Mutating an antibody Fv against a hydrogenase subunit

The target is the large subunit of a nickel-dependent hydrogenase from Bacillus velezensis, possibly just one domain of it: MKHYEVTRHAVDRAVERLGISRPQAAGHIRNLMQTAFYVGDLSNEHGHRTKAFDHIKSRTRLIVDGIRVVTVYKMGSFGASRR

The starting Fv, with heavy chain (HC) and light chain (LC) each numbered sequentially: VH: QVQLQQSGAELVKPGASVKLSCKASGYTINDDYSYWVKQRPGQGLEWIGEIYTGNGKTNFNEKFKSKATLTVDKSSSTAYMQLSSLTSEDSAVYYCTRWDFLLYWGQGTLVTVSA VL: DIQMTQSPASLSVSVGETVTITCRASENIDNQLAWYQQKQGKSPQLLVYAAKDLADGVPSRFSGSGSGTQYSLKINSLQSEDFGSYYCQHNKNAPLTFGGGTKLEIK

Every structure here is computed, and every statement about binding is a prediction from those models rather than a measurement.

Is HC W99I with LC Q32F and A50Q a mutant I'd regret ordering? Probably; predicted binding gets far worse. HC W99, in CDR-H3, lies against target F37, V39 and I56 and hydrogen-bonds to D54. Isoleucine has neither the broad ring nor its NH, and meets target M75 instead. The Fv binds in a different orientation, with LC F32 and Q50 also facing new partners.

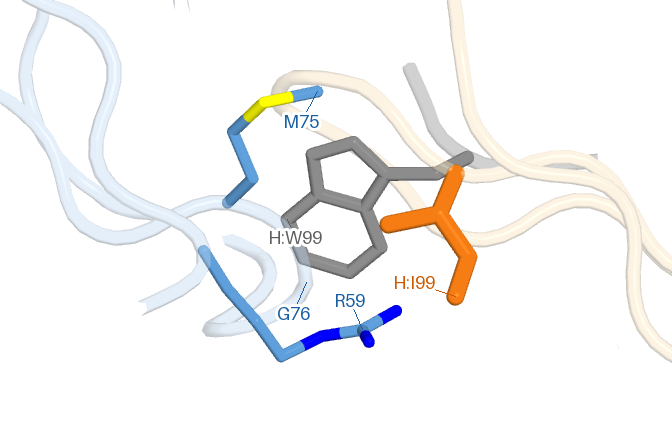
HC W99I near target R59, M75 and G76, with the parent overlaid on the mutant's model, the old side chain gray, the new one orange and the target blue. Dashes in these pictures mark polar contacts in a single prediction; only those that persist from model to model count as bonds in the text.

Do HC Y27D, Y33D and Y52H leave binding intact? No, they are predicted to impair it severely, and the model cannot place the Fv reliably. HC Y33, in CDR-H1, covers target V39, G40 and D41, while the other two tyrosines contribute little contact. Aspartate would remove that cover and bring a negative charge near target D41, a plausible cause.

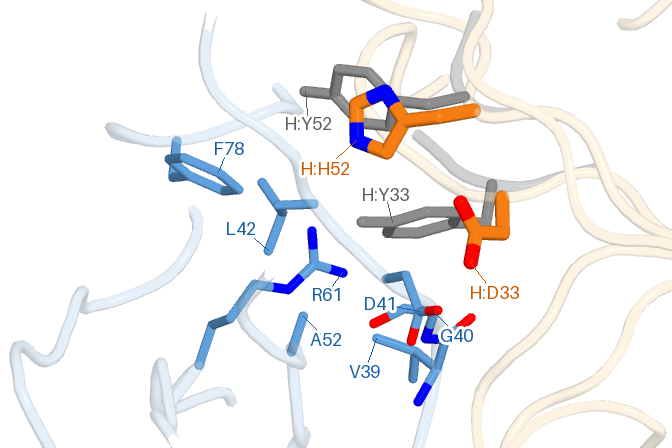
HC Y33D and Y52H overlaid on the parent complex, near target V39, G40, D41 and L42.

Compared with the parent sequence, does HC F101Q with LC N91I and K92Y improve binding? No, predicted binding declines. HC F101, in CDR-H3, rests among target D54, I56, R59 and M75, a site that polar glutamine probably fills poorly. The Fv repositions, and LC residue 91 leaves target F37 for S77 and F78.

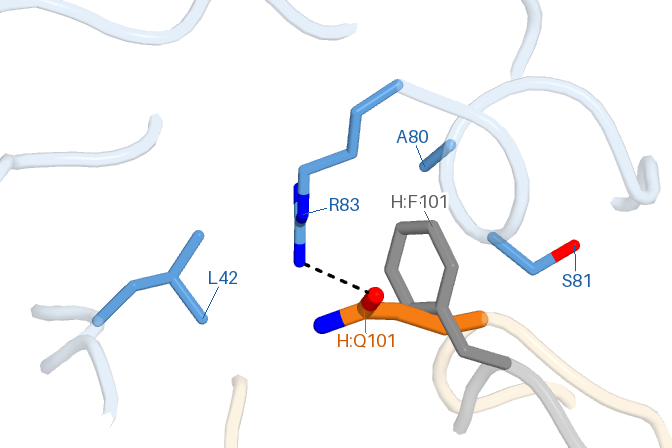
HC F101Q near target L42, A80 and S81, with the parent overlaid on the mutant's model.

Would I regret ordering HC F101W with LC Y49W and A94S? Probably; computed binding gets worse. HC W101 keeps the old contacts and adds target T60, LC W49 still meets target F37 and I56, and LC S94 only grazes target Y38. However, HC D100 loses its salt bridge to target R59, perhaps because the larger ring next door disturbs the loop.

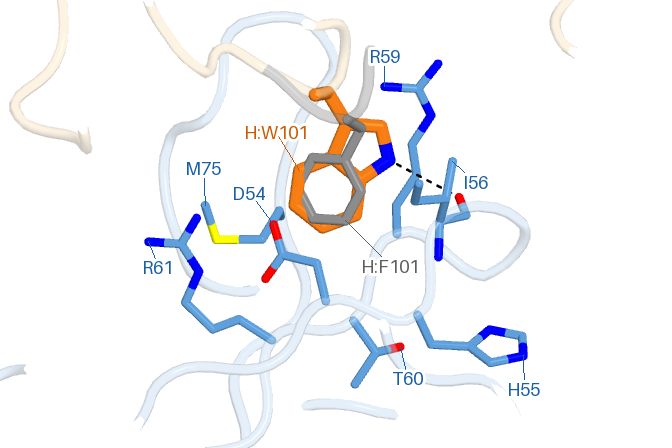
HC F101W among target D54, I56, R59, T60 and M75.

Does binding survive HC D31L, Y33F and K57V? Yes, and it is predicted to improve. HC L31 gains a backbone hydrogen bond to target R61. HC F33 gives up tyrosine's bond to the target D41 backbone but keeps V39 and G40 and adds A52 and R61. In CDR-H2, V57 settles against target D41, L42 and S43, where lysine made only glancing contact. Closer nonpolar contact and new hydrogen bonds from HC N55 and T58 may outweigh the lost salt bridges of HC D32 and D100. This mutant becomes the parent sequence.

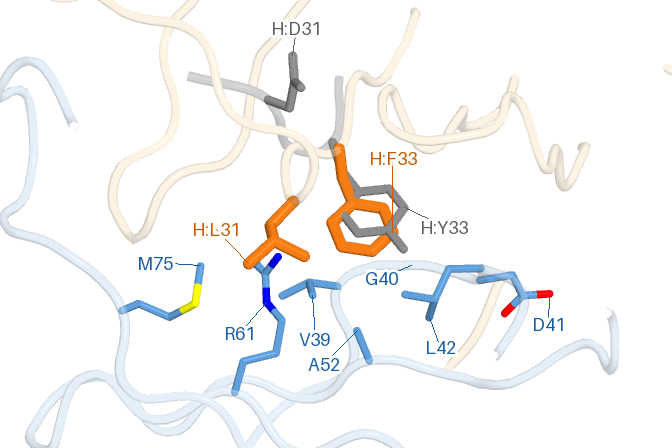
HC Y33F and D31L beside target V39, G40, A52, R61 and M75.

Does HC N59W and F101A with LC N93M bind better than the parent sequence? No, predicted binding falls sharply, and no dependable arrangement emerges. Alanine would vacate the site HC F101 fills, while tryptophan would replace HC N59's compact hydrogen bond to target D41 with bulk. Either could matter more than LC N93, which only brushes target Y38.

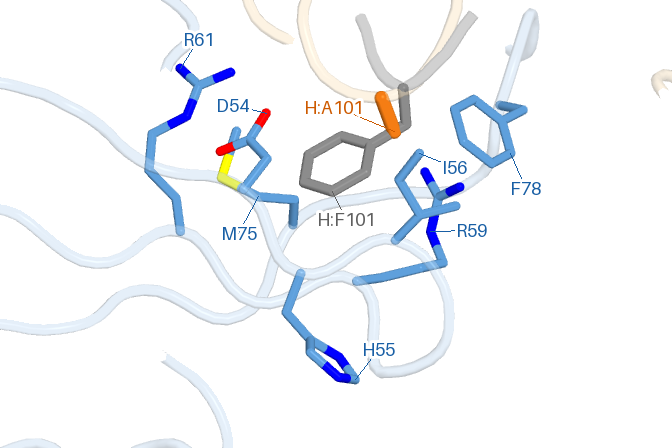
HC F101A overlaid on the parent complex, near target D54, I56, R59 and M75.

Is HC E50I and Y52W with LC Q32E an order I'd regret? Probably; modelled binding is much worse, and the Fv's position is uncertain. HC E50 sits near the like charge of target D41, but it also hydrogen-bonds to that residue's backbone and to Y38, which isoleucine's side chain cannot do. LC E32 could not donate glutamine's bond to the target A36 backbone, and HC W52 might crowd target L42.

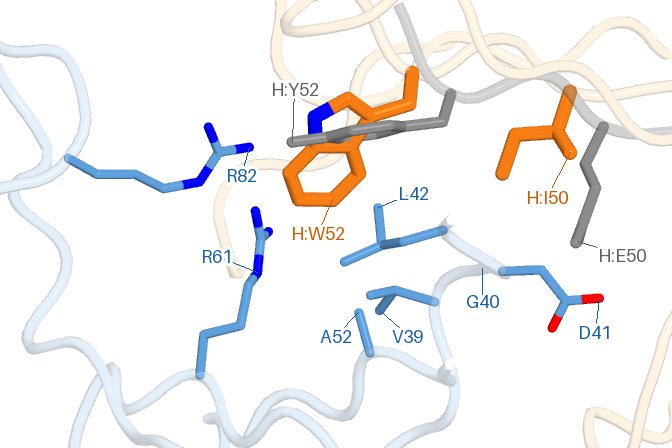
HC Y52W and E50I near target V39, G40, D41 and L42.

Do HC F33V and D100A with LC D30I preserve binding? No, they are predicted to weaken it greatly. HC V33 still touches target V39 and G40 but falls short of A52 and R61, suggesting that this position needs a ring's reach. HC residue 100 remains marginal, and LC I30's new contact with target K2 does not rescue the mutant.

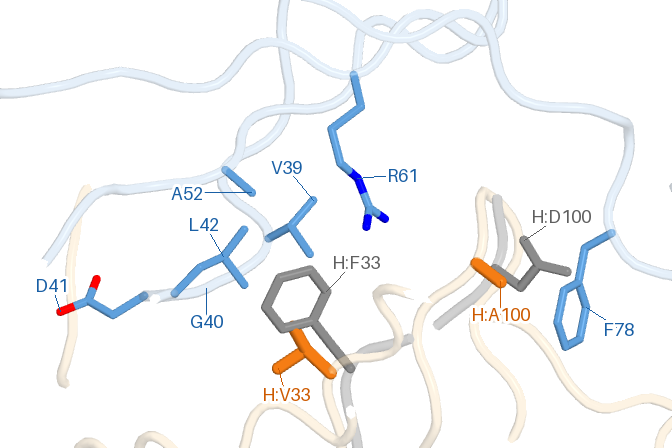
HC F33V and D100A with target V39, G40, A52, R61 and F78.

Against the parent sequence, is HC W99S with LC Q32W an improvement? No, computed binding declines steeply. HC S99 retains target V39 but loses F37, I56 and the D54 hydrogen bond. LC W32, in CDR-L1, keeps a bond to the target A36 backbone and reaches K2 and F53. Contacts at the edge apparently cannot repay a hollowed center.

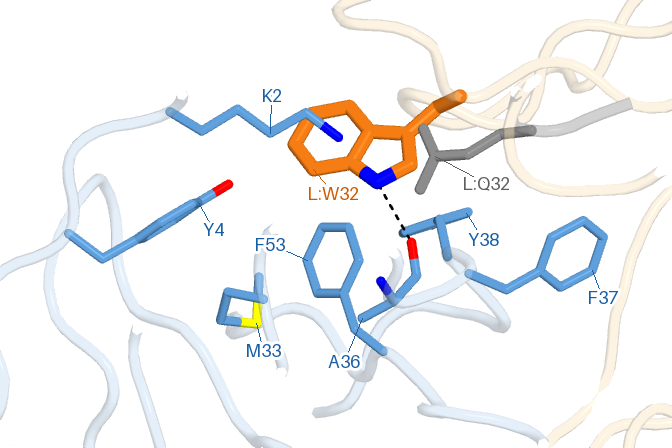
LC Q32W among target K2, A36, F37 and F53.

Would I be sorry to order HC Y52K, D100A and F101L? Probably; predicted binding is far worse. HC K52 still meets target L42, and HC A100 rests on target F78. HC L101 keeps most of phenylalanine's partners but misses target I56, and HC N55 loses its bond to target S43. Leucine may fit less well than a flat ring, though these modest changes do not fully explain so large a drop.

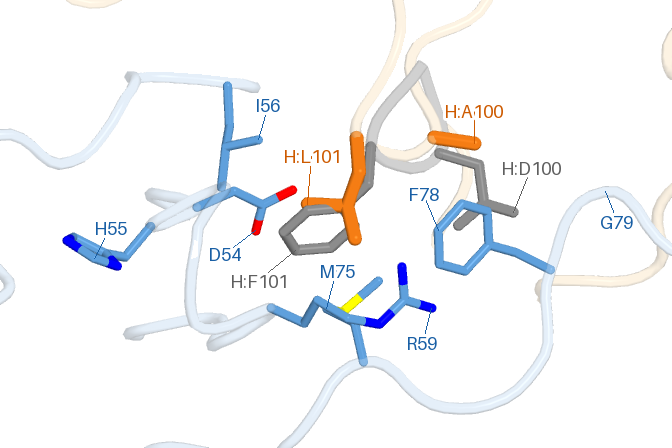
HC F101L and D100A near target D54, I56, R59, M75 and F78.

Does HC N59H with LC N91Y and N93W leave binding intact? No, the prediction is a severe loss, with no trustworthy placement. All three asparagines become rings. HC N59 bonds to target D41, and LC N91, in CDR-L3, sits against target F37 with its backbone bonded to that of Y38. Such close approaches may leave little room for bulk.

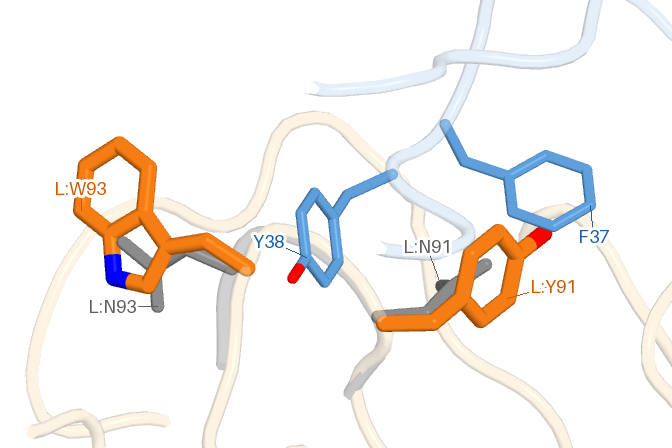
LC N91Y and N93W overlaid on the parent complex, beside target F37 and Y38.

Could you tell me whether LC K92E and A94F improve on the parent sequence? No, predicted binding declines. LC E92 forms a salt bridge with target K2, and LC F94 extends from target Y38 to G40 and D41. Meanwhile HC E50 loses target Y38 and HC V57 loses target D41, so the new ring may gain its contacts at its neighbors' expense.

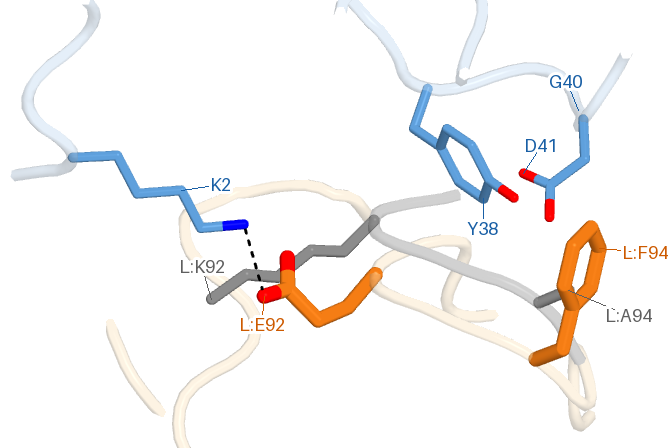
LC A94F and K92E with target K2, Y38, G40 and D41.

Would ordering HC G26L, I29V and Y35L be a cause for regret? Probably; modelled binding worsens. HC positions 26 and 29 have little target contact before or after. HC Y35, though, touches target V39 and hydrogen-bonds to its backbone, and leucine does neither. That is the likeliest cost, and the returning salt bridges of HC D32 and D100 do not offset it.

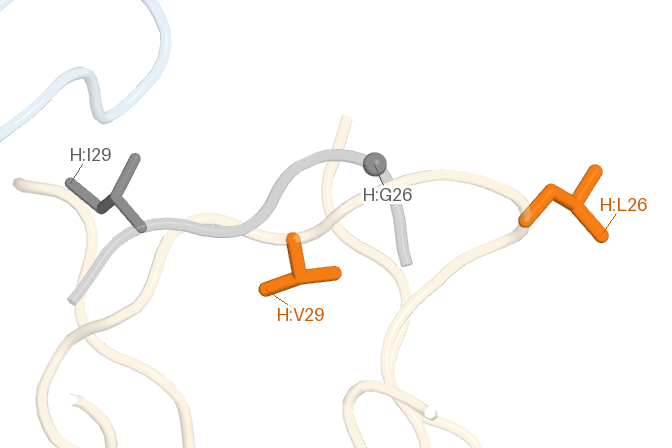
HC I29V and G26L, with the parent overlaid on the mutant's model and no target residue close enough to draw.

Does binding hold up with HC Y27R and D100L? Yes, and it is predicted to improve. HC R27 trades contact with target S81 for a light touch on F78. HC L100 grazes target R61 and M75, and neighboring HC F101 gains target T60. Removing an aspartate that has no salt bridge in this parent may help CDR-H3 settle, but the contacts explain little. Both mutations join the parent sequence.

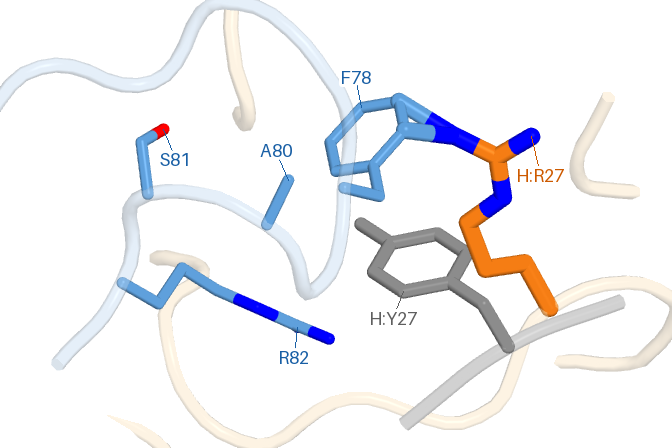
HC Y27R near target F78, A80, S81 and R82.

Relative to the parent sequence, do HC L31I, L100M and F101Y improve binding? No, predicted binding drops heavily, and the Fv reorients. HC I31 keeps its backbone bond to target R61 but leaves M75 and R82 for V39, and HC M100 has no lasting contact. HC Y101 abandons phenylalanine's site for target Y73 and A80, perhaps because its hydroxyl is hard to accommodate there.

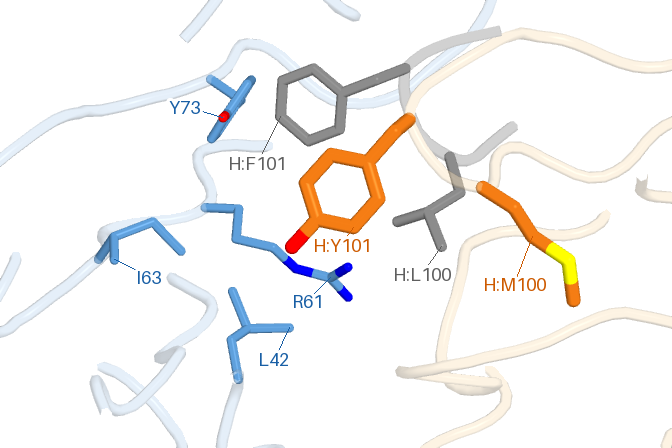
HC F101Y and L100M near target L42, R61, I63 and Y73, with the parent overlaid on the mutant's model.

Is HC N30T and N55Q with LC L96K something I'd regret ordering? No, it improves predicted binding. HC T30 makes a backbone-to-backbone bond with target F78, where asparagine had no steady contact. HC Q55 keeps the bond to the target S43 backbone and lies against that residue instead of bonding to its side chain. LC K96 retains target Y38 and adds a bond to the V39 backbone, while LC Q32 and N91 gain bonds to the target Y38 backbone. These probably outweigh HC E50's lost contacts. The mutations are kept.

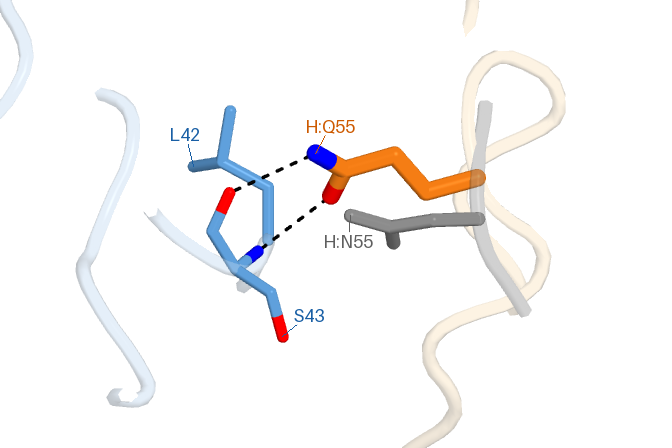
HC N55Q beside target L42 and S43.

That mutant is the best overall and is predicted to bind far better than the start, through a confidently modelled interface. It carries HC Y27R, N30T, D31L, Y33F, N55Q, K57V and D100L with LC L96K: VH: QVQLQQSGAELVKPGASVKLSCKASGRTITLDFSYWVKQRPGQGLEWIGEIYTGQGVTNFNEKFKSKATLTVDKSSSTAYMQLSSLTSEDSAVYYCTRWLFLLYWGQGTLVTVSA VL: DIQMTQSPASLSVSVGETVTITCRASENIDNQLAWYQQKQGKSPQLLVYAAKDLADGVPSRFSGSGSGTQYSLKINSLQSEDFGSYYCQHNKNAPKTFGGGTKLEIK

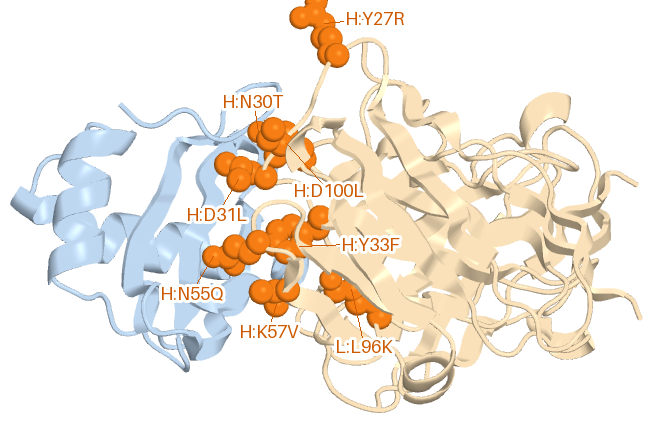
The final complex, with the target pale blue, the Fv pale orange and the side chains that differ from the start as orange spheres.

Because mutations always come in groups, the preferences at single positions are inferences. The predictions favor an aromatic core: tryptophan at HC 99 against target V39, I56 and D54, phenylalanine at HC 101 among target I56, R59 and M75, and a ring at HC 33 over target V39 and G40. Every mutant that replaces HC W99 or F101 fares worse, even with another aromatic.

Around that core, they favor hydrogen bonds to the exposed backbone of target A36 to S43, from HC Y35 and Q55 and LC Q32, N91 and K96, with a compact amide at HC 59 for target D41. Nonpolar side chains suit HC 31, 57 and 100, and CDR-H1 lies against target F78. They disfavor shrinking the core rings, putting bulk at HC 59 or LC 91, stripping the polar groups from HC 35 or 50, and trading central contacts for outlying ones such as target K2.